Biochemist: What surface does the binder cover on this target, the DUF2511 domain-containing protein from Chryseobacterium? We start with an 87-residue minibinder.

Target sequence: MSCNSTEHKTLKFTKANYNGKWPFSVSQVEIYCSGYSQIYCKADNGKTYALNGSAKGASHNDPSISKVEEIWLDDPDWEGLKISYGDFITQGLILCENR

Starting binder: NILNEAIKLLEERKNKLLSLTSSPRIKNIITRIFAQLKRSFVNDYFDFVKYGPKDPKYREEILNIYLSELKEKIEKKSKFILRLIAQ

The predicted pose of the binder on its target:
Amino acid sequence: MSCNSTEHKTLKFTKANYNGKWPFSVSQVEIYCSGYSQIYCKADNGKTYALNGSAKGASHNDPSISKVEEIWLDDPDWEGLKISYGDFITQGLILCENR
Amino acid sequence: NILNEAIKLLEERKNKLLSLTSSPRIKNIITRIFAQLKRSFVNDYFDFVKYGPKDPKYREEILNIYLSELKEKIEKKSKFILRLIAQ
């Protein structure tokens, strides 16, 4: 029996503790890997978002999965750009590799 | 293929918008926006190709959806850029 209960393989991130620009309009996300390296985040608003291409493809007809653009912040320093959330995809893919 | 079509679409629209202004500031904004759109599409494309199901018909369906969504994003950013140029 696994001590850490990694069945879901989730990582929690909060705006308050994040090192860097926080990319979302929500204050907390839980990153998880599902299926074929599909990276999702569950936000503290109760919604789940597809982050990478594999997740977007798998969830394109799933009304319970929302588009990340709903919470994805504009970059206050670079007019017209979004704040990168690529770090969350990288962390999620590591979860996929760890079973 | 769909990746080449997306890159062509991005470059054509970027170059058209660049031709509408002489402002170095606005040219820089256009370039940055289109670089970000390209990076986002390319990342999604290769994530799906690498990790997604391999059925060719399903792949074409999903990649065409990605392309359609990219076209919508291009139109939204084009409107934003045109408003900057008009100021």

Structural biologist: It covers a short helical stretch of the target, around G53, S54, K56 and G57, and several loops. These include S37, N52, H60 and K67, as well as the run from W78 to K82. The binder meets this surface with its second and third helices. Every structure and every verdict on binding here is computed, with no measurement behind it.

Biochemist: What happens with F48V, in the binder's helix 2?

Structural biologist: Predicted affinity falls sharply from the start. The phenylalanine lies against target G57, whereas valine meets G53 instead, and the binder's Y58 loses its hydrogen bond to the G57 backbone. Glycines leave a helix's backbone exposed, and a broad ring probably covers it better than a short, branched side chain.

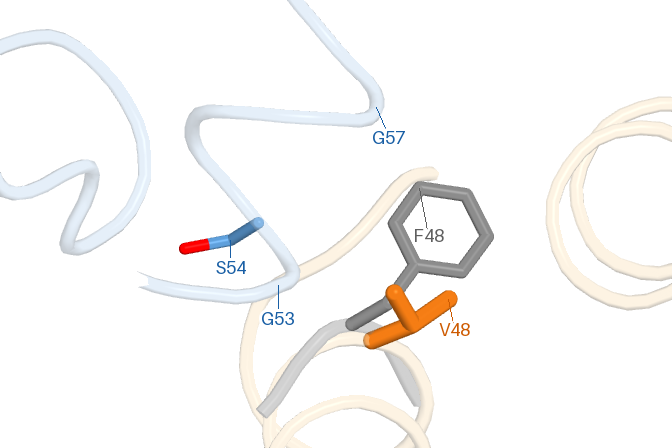
F48V near target G53, S54 and G57, with the old side chain gray, the new one orange and target residues blue. Throughout, dashed lines are the polar contacts of just the one model drawn; the text counts only contacts that most of the models share.

Biochemist: And Q36E/F48H, both in helix 2?

Structural biologist: That design scores far below the start. Glutamine 36 rests against target L81 and K82 and hydrogen-bonds to the K82 backbone, while glutamate keeps only the L81 contact. Histidine 48, smaller and more polar than phenylalanine, merely grazes the target's G53, S54 and G57. Either edit could be responsible.

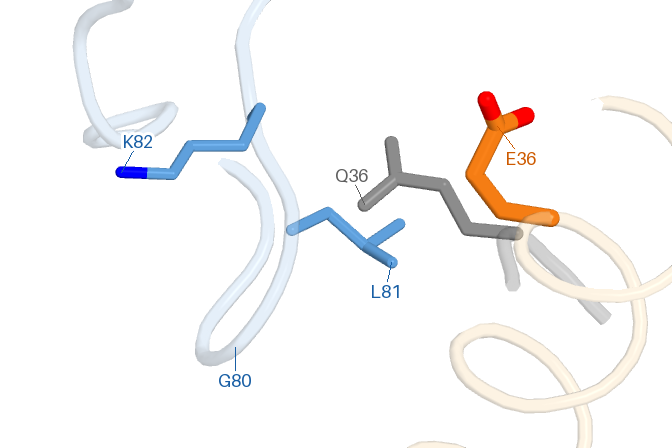
Q36E beside target G80, L81 and K82.

Biochemist: How about S40D/L84H, in helices 2 and 3?

Structural biologist: It comes out ahead in the prediction and becomes the best design so far. Histidine 84 keeps leucine's contact with target E79 and adds a hydrogen bond that leucine cannot make. Aspartate 40 brushes target W72, where serine had no lasting contact. The new bond is a plausible contributor, though the two edits are not separated.

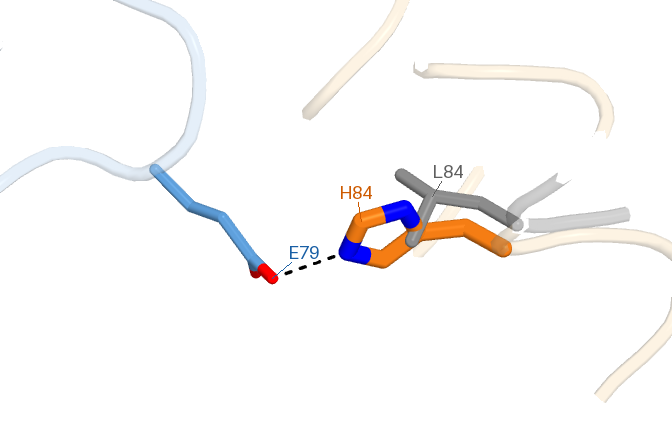
L84H next to target E79.

Biochemist: With those carried forward, what does D47N/Y51E/F80Y do?

Structural biologist: It is expected to be a much weaker binder, and the prediction cannot place it reliably. In the best design so far, the binder's D47 hydrogen-bonds to target N52 and the backbone of G53 and S54. Its Y51 lies against target S37 and L93, and its F80 against E79 and G80. All three are altered together, so the cause stays open.

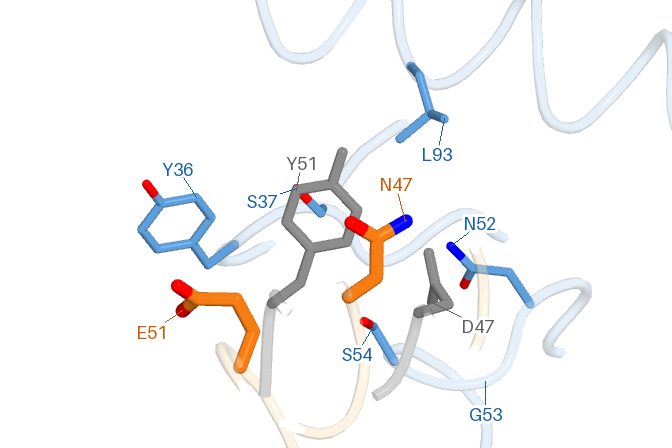
D47N and Y51E with target Y36, S37, N52, G53, S54 and L93.

Biochemist: What about D40E/D47G/Y51F, all along helix 2?

Structural biologist: The combination is predicted to destabilize the complex severely. Glutamate 40 makes fuller contact with target W72, and phenylalanine 51 settles against target Y36, S37 and S54. Glycine 47, however, loses the aspartate's hydrogen bonds, and glycine also tends to loosen a helix. I suspect that loss outweighs the new packing.

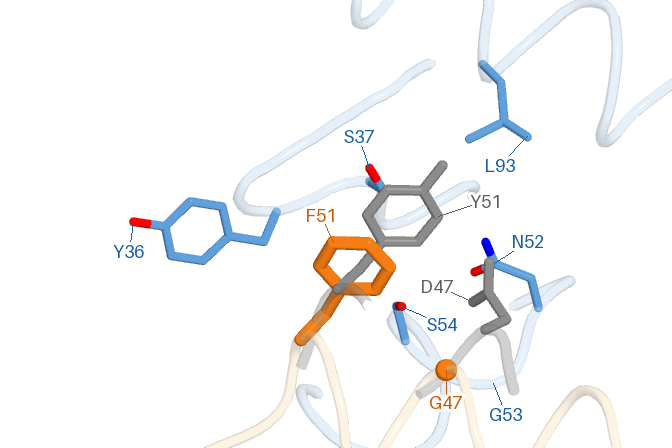
Y51F and D47G among target Y36, S37, N52, G53, S54 and L93.

Biochemist: How does D47H/I65Q/Y66L fare?

Structural biologist: It falls far behind in the prediction, with no dependable binding arrangement. Besides replacing the aspartate, it changes two binder residues in helix 3: I65, which leans against target H60, and Y66, which hydrogen-bonds to the backbone of target G53 and G57. Leucine cannot make those bonds, but I cannot divide the blame.

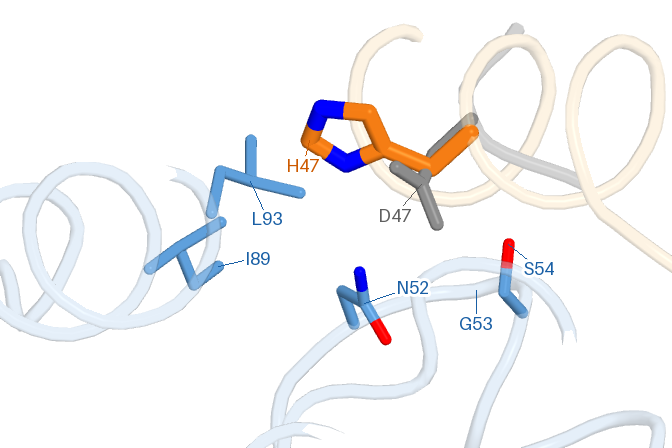
D47H with target N52, G53, S54, I89 and L93.

Biochemist: And Q36R by itself?

Structural biologist: Predicted affinity drops steeply. Arginine keeps both the contact with target L81 and the hydrogen bond to the K82 backbone, but no longer nestles against K82. A longer, positive side chain may sit poorly beside that lysine, though the small change in contacts hardly explains so large a fall.

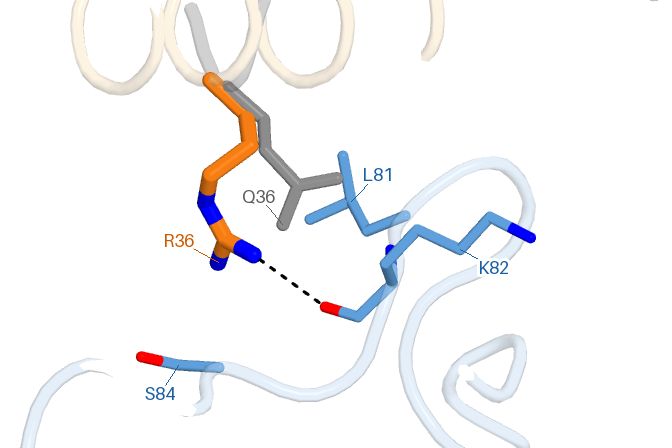
Q36R near target L81, K82 and S84.

Biochemist: What does D47A do alone?

Structural biologist: The design scores far below the best so far, and its position on the target becomes uncertain. Here the effect belongs to the binder's D47 alone. Target G53 and S54 begin a helix, where backbone NH groups lack their usual partners and a carboxylate can cap them. Alanine cannot, so I infer that the aspartate anchors the binder there.

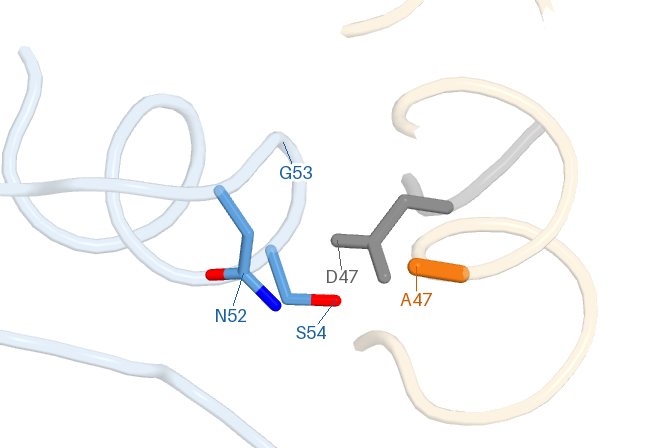
D47A beside target N52, G53 and S54.

Biochemist: Next is Q36D/E61N, in helices 2 and 3.

Structural biologist: That is expected to be a far weaker binder. Aspartate 36 still touches target L81 but loses both the packing and the backbone bond with K82. Position 61 gives up only a glancing contact with target H60, which makes 36 the likelier cause. With glutamate, arginine and aspartate all in failing designs, neither charge seems to replace glutamine's fit.

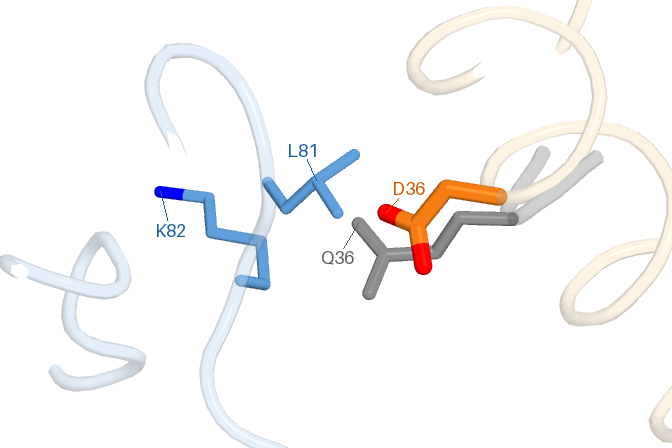
Q36D next to target L81 and K82.

Biochemist: What about Y58E/H84L, both in helix 3?

Structural biologist: It scores about level, and the best design so far stays. Glutamate 58 loses tyrosine's hydrogen bond to the target's G57 backbone and only skims H60. Restoring leucine at 84 removes the bond to target E79. The contacts don't explain why this costs so little, and it weakens the case that histidine 84 drove the earlier gain.

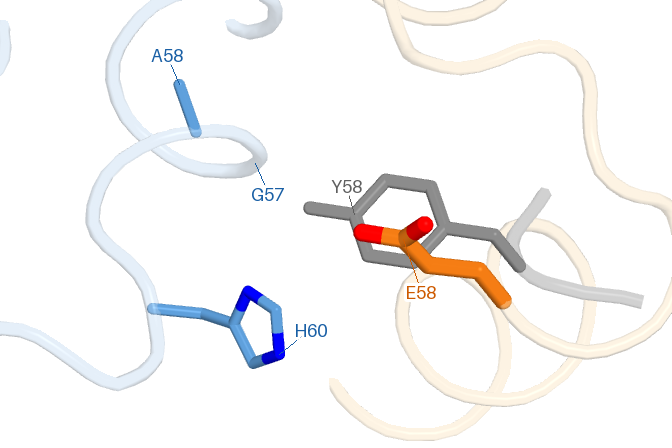
Y58E with target G57, A58 and H60.

Biochemist: And Y51Q, in helix 2?

Structural biologist: It comes out behind in the prediction. Glutamine keeps contact with target S37 and adds a hydrogen bond to it, but loses the ring's contact with target L93. For this long, flexible side chain, the new bond apparently does not repay the lost packing.

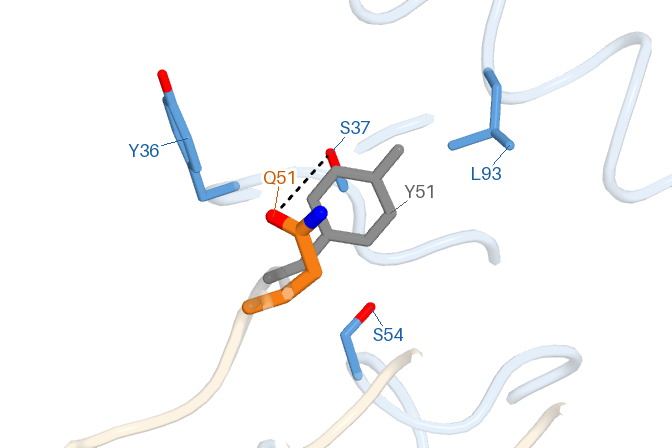
Y51Q among target Y36, S37, S54 and L93.

Biochemist: What does I33A do, earlier in that helix?

Structural biologist: Predicted affinity is essentially unchanged, and the edit is not kept. Isoleucine touches target G80 and L81, while alanine reaches only G80. The binder's I29 now meets target E79, and its R32 hydrogen-bonds to that residue's backbone, so the neighbors may compensate for the smaller side chain.

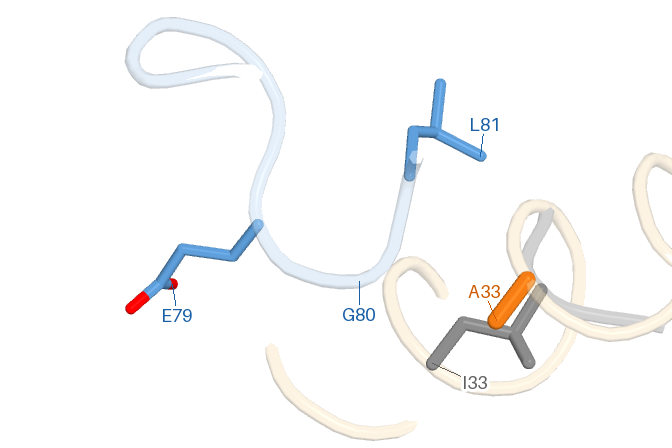
I33A near target E79, G80 and L81.

Biochemist: How does I2T/D40N/Y51N turn out?

Structural biologist: It is predicted to stabilize the complex and becomes the best design so far. Position 2, in helix 1, stays off the interface, and asparagine 40 brushes target W72 as aspartate did. Asparagine 51 gives up target L93 and hydrogen-bonds to S37, while the binder's D47 gains a bond from its own backbone to target S54.

Biochemist: Didn't glutamine make the same trade at 51?

Structural biologist: Yes, so the S37 bond alone cannot explain the gain. The shorter amide may let the binder's D47 seat better, or the other two edits may be what matters.

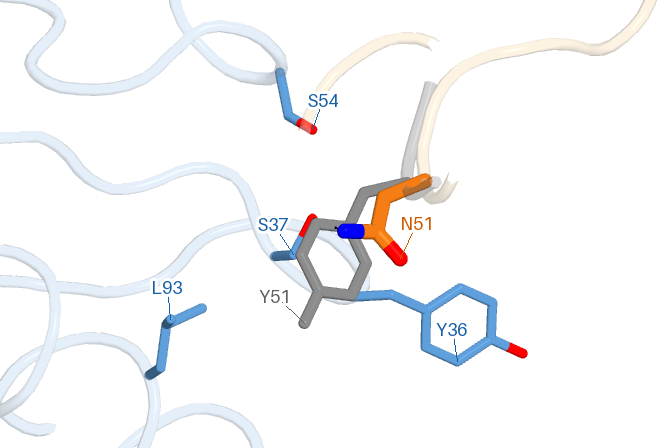
Y51N with target Y36, S37, S54 and L93.

Biochemist: Building on that design, what about Q36Y/D44T/F80E?

Structural biologist: Predicted affinity falls a long way, and no trustworthy model of the complex emerges. The binder's D44 had a salt bridge with target K56 and a hydrogen bond to the G53 backbone, and threonine cannot supply the charge. Glutamate 80 could put a negative charge beside target E79, and the glutamine that fits against target K82 is gone. Any of these might contribute.

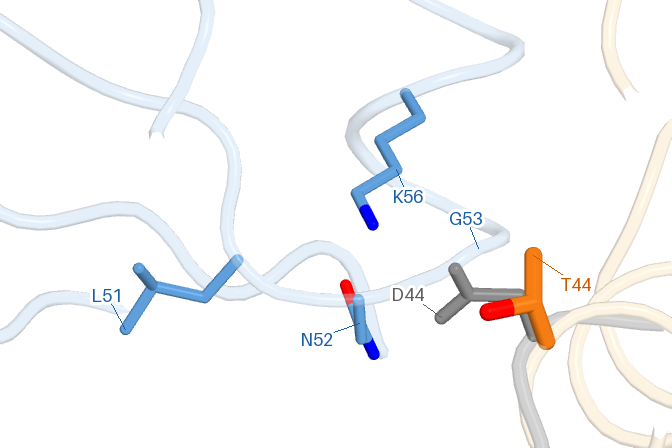
D44T, with the variant laid onto the earlier design's pose, near target L51, N52, G53 and K56.

Biochemist: And K77L, in helix 3?

Structural biologist: This single edit leaves the design far behind in the prediction. Lysine hydrogen-bonds to the backbone of target G80, whereas leucine has no donor in its side chain and scarcely reaches that residue. The lysine probably pins the target loop through its exposed carbonyl.

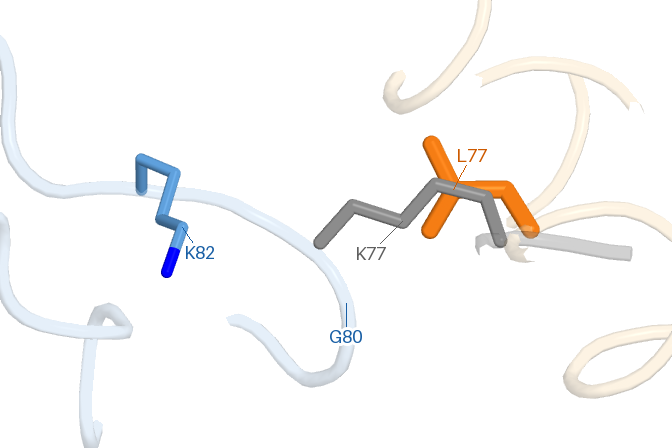
K77L beside target G80 and K82.

Biochemist: What happens with R25M/I65K?

Structural biologist: It is expected to be a weaker binder. Methionine 25, in helix 2, loses arginine's salt bridge to target E79 and finds no stable partner. Lysine 65 still rests against target H60, as isoleucine did. The missing bridge is the more visible cause, although the added charge at 65 could matter too.

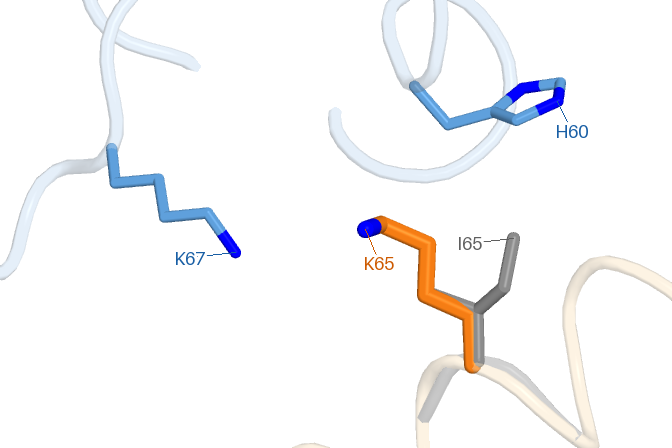
I65K near target H60 and K67.

Biochemist: What about Y66F, in helix 3?

Structural biologist: Predicted affinity rises, making this the best design so far. Removing the hydroxyl sacrifices a hydrogen bond to the target's G53 backbone, but the ring stays against G53 and now meets K56 too. The binder's D47 also gains packing against target S54. A hydroxyl is costly to strip of water, and the plain ring may fit more snugly without it.

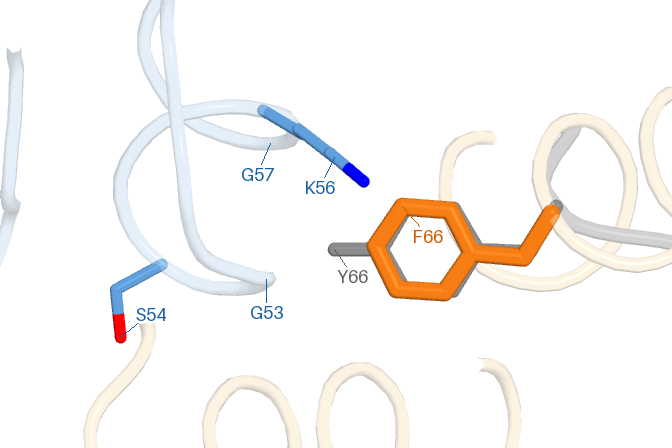
Y66F among target G53, S54, K56 and G57.

Biochemist: Keeping that, how does E69L/K73E fare in the same helix?

Structural biologist: It scores below the best design so far. The binder's E69 forms a salt bridge with target K67, and its K73 forms one with the target's own E69. Neither replacement holds a contact with the target, and the binder's N51 loses its bond to target S37. Matching those charges seems useful, though the bridges are not tested separately.

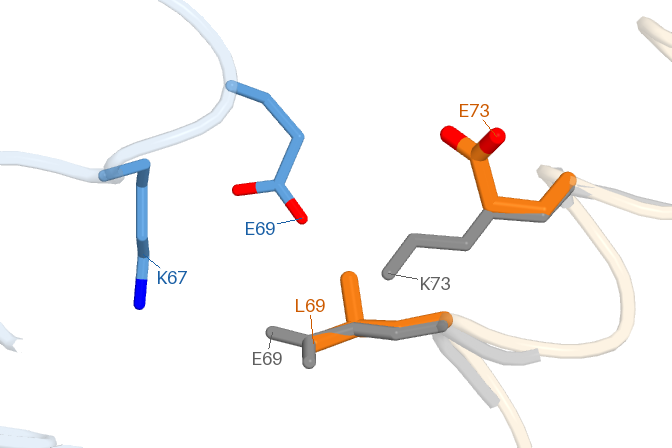
K73E and E69L with target K67 and E69.

Biochemist: And I29R/R32I/D47H, in helix 2?

Structural biologist: They are predicted to destabilize the complex greatly, leaving its arrangement unresolved. The binder's I29 only grazed target E79, but its R32 lay against target W78 and L81. Histidine also replaces the aspartate bonded to target N52, G53 and S54. Given the result with alanine at 47, that loss could suffice.

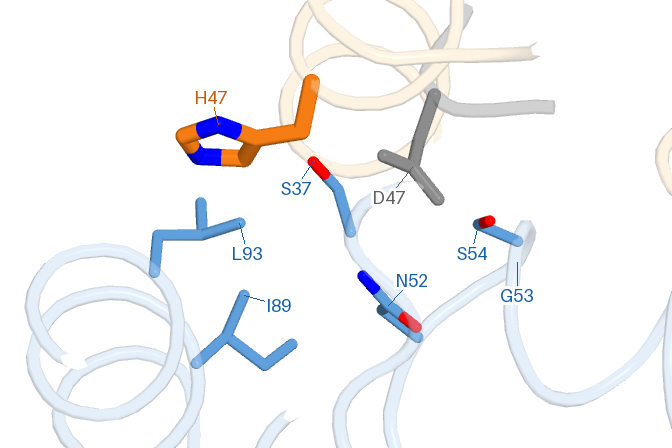
D47H with target S37, N52, G53, S54, I89 and L93.

Biochemist: Which design is best overall?

Structural biologist: The one carrying I2T/S40N/Y51N/Y66F/L84H relative to the start. It is expected to be a much stronger binder than the starting design, and its interface is predicted with confidence.

Final binder: NTLNEAIKLLEERKNKLLSLTSSPRIKNIITRIFAQLKRNFVNDYFDFVKNGPKDPKYREEILNIFLSELKEKIEKKSKFILRHIAQ

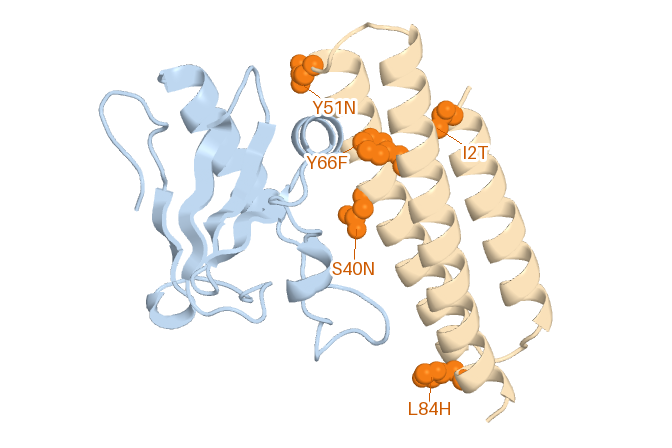
The whole final complex, with the target pale blue, the binder pale orange and side chains that differ from the start shown as orange spheres.

Biochemist: So what does this target want from a binder?

Structural biologist: At the target's short helix, the predictions favor an aspartate at binder position 47, bonding to N52 and the backbone of G53 and S54. They also favor phenylalanines at binder 48 and 66 to cover the target's G53, K56 and G57. At the target loop holding G80, L81 and K82, they favor glutamine at binder 36 and lysine at 77, both bonding to backbone. Single edits support each of these.

The evidence is less direct for complementary charges around them: binder R25 with target E79, binder D44 with target K56, binder E69 with target K67, and binder K73 with target E69. Asparagines at binder 40 and 51 and histidine at 84 belong to the best design without proven individual benefit, while 33 and apparently 58 tolerate change.

The predictions argue against replacing binder D47, shrinking F48, putting a charge at 36 or making 77 hydrophobic. They also warn against judging by hydrogen bonds alone, since glutamine at binder 51 adds one and scores lower, while phenylalanine at 66 gives one up and scores higher.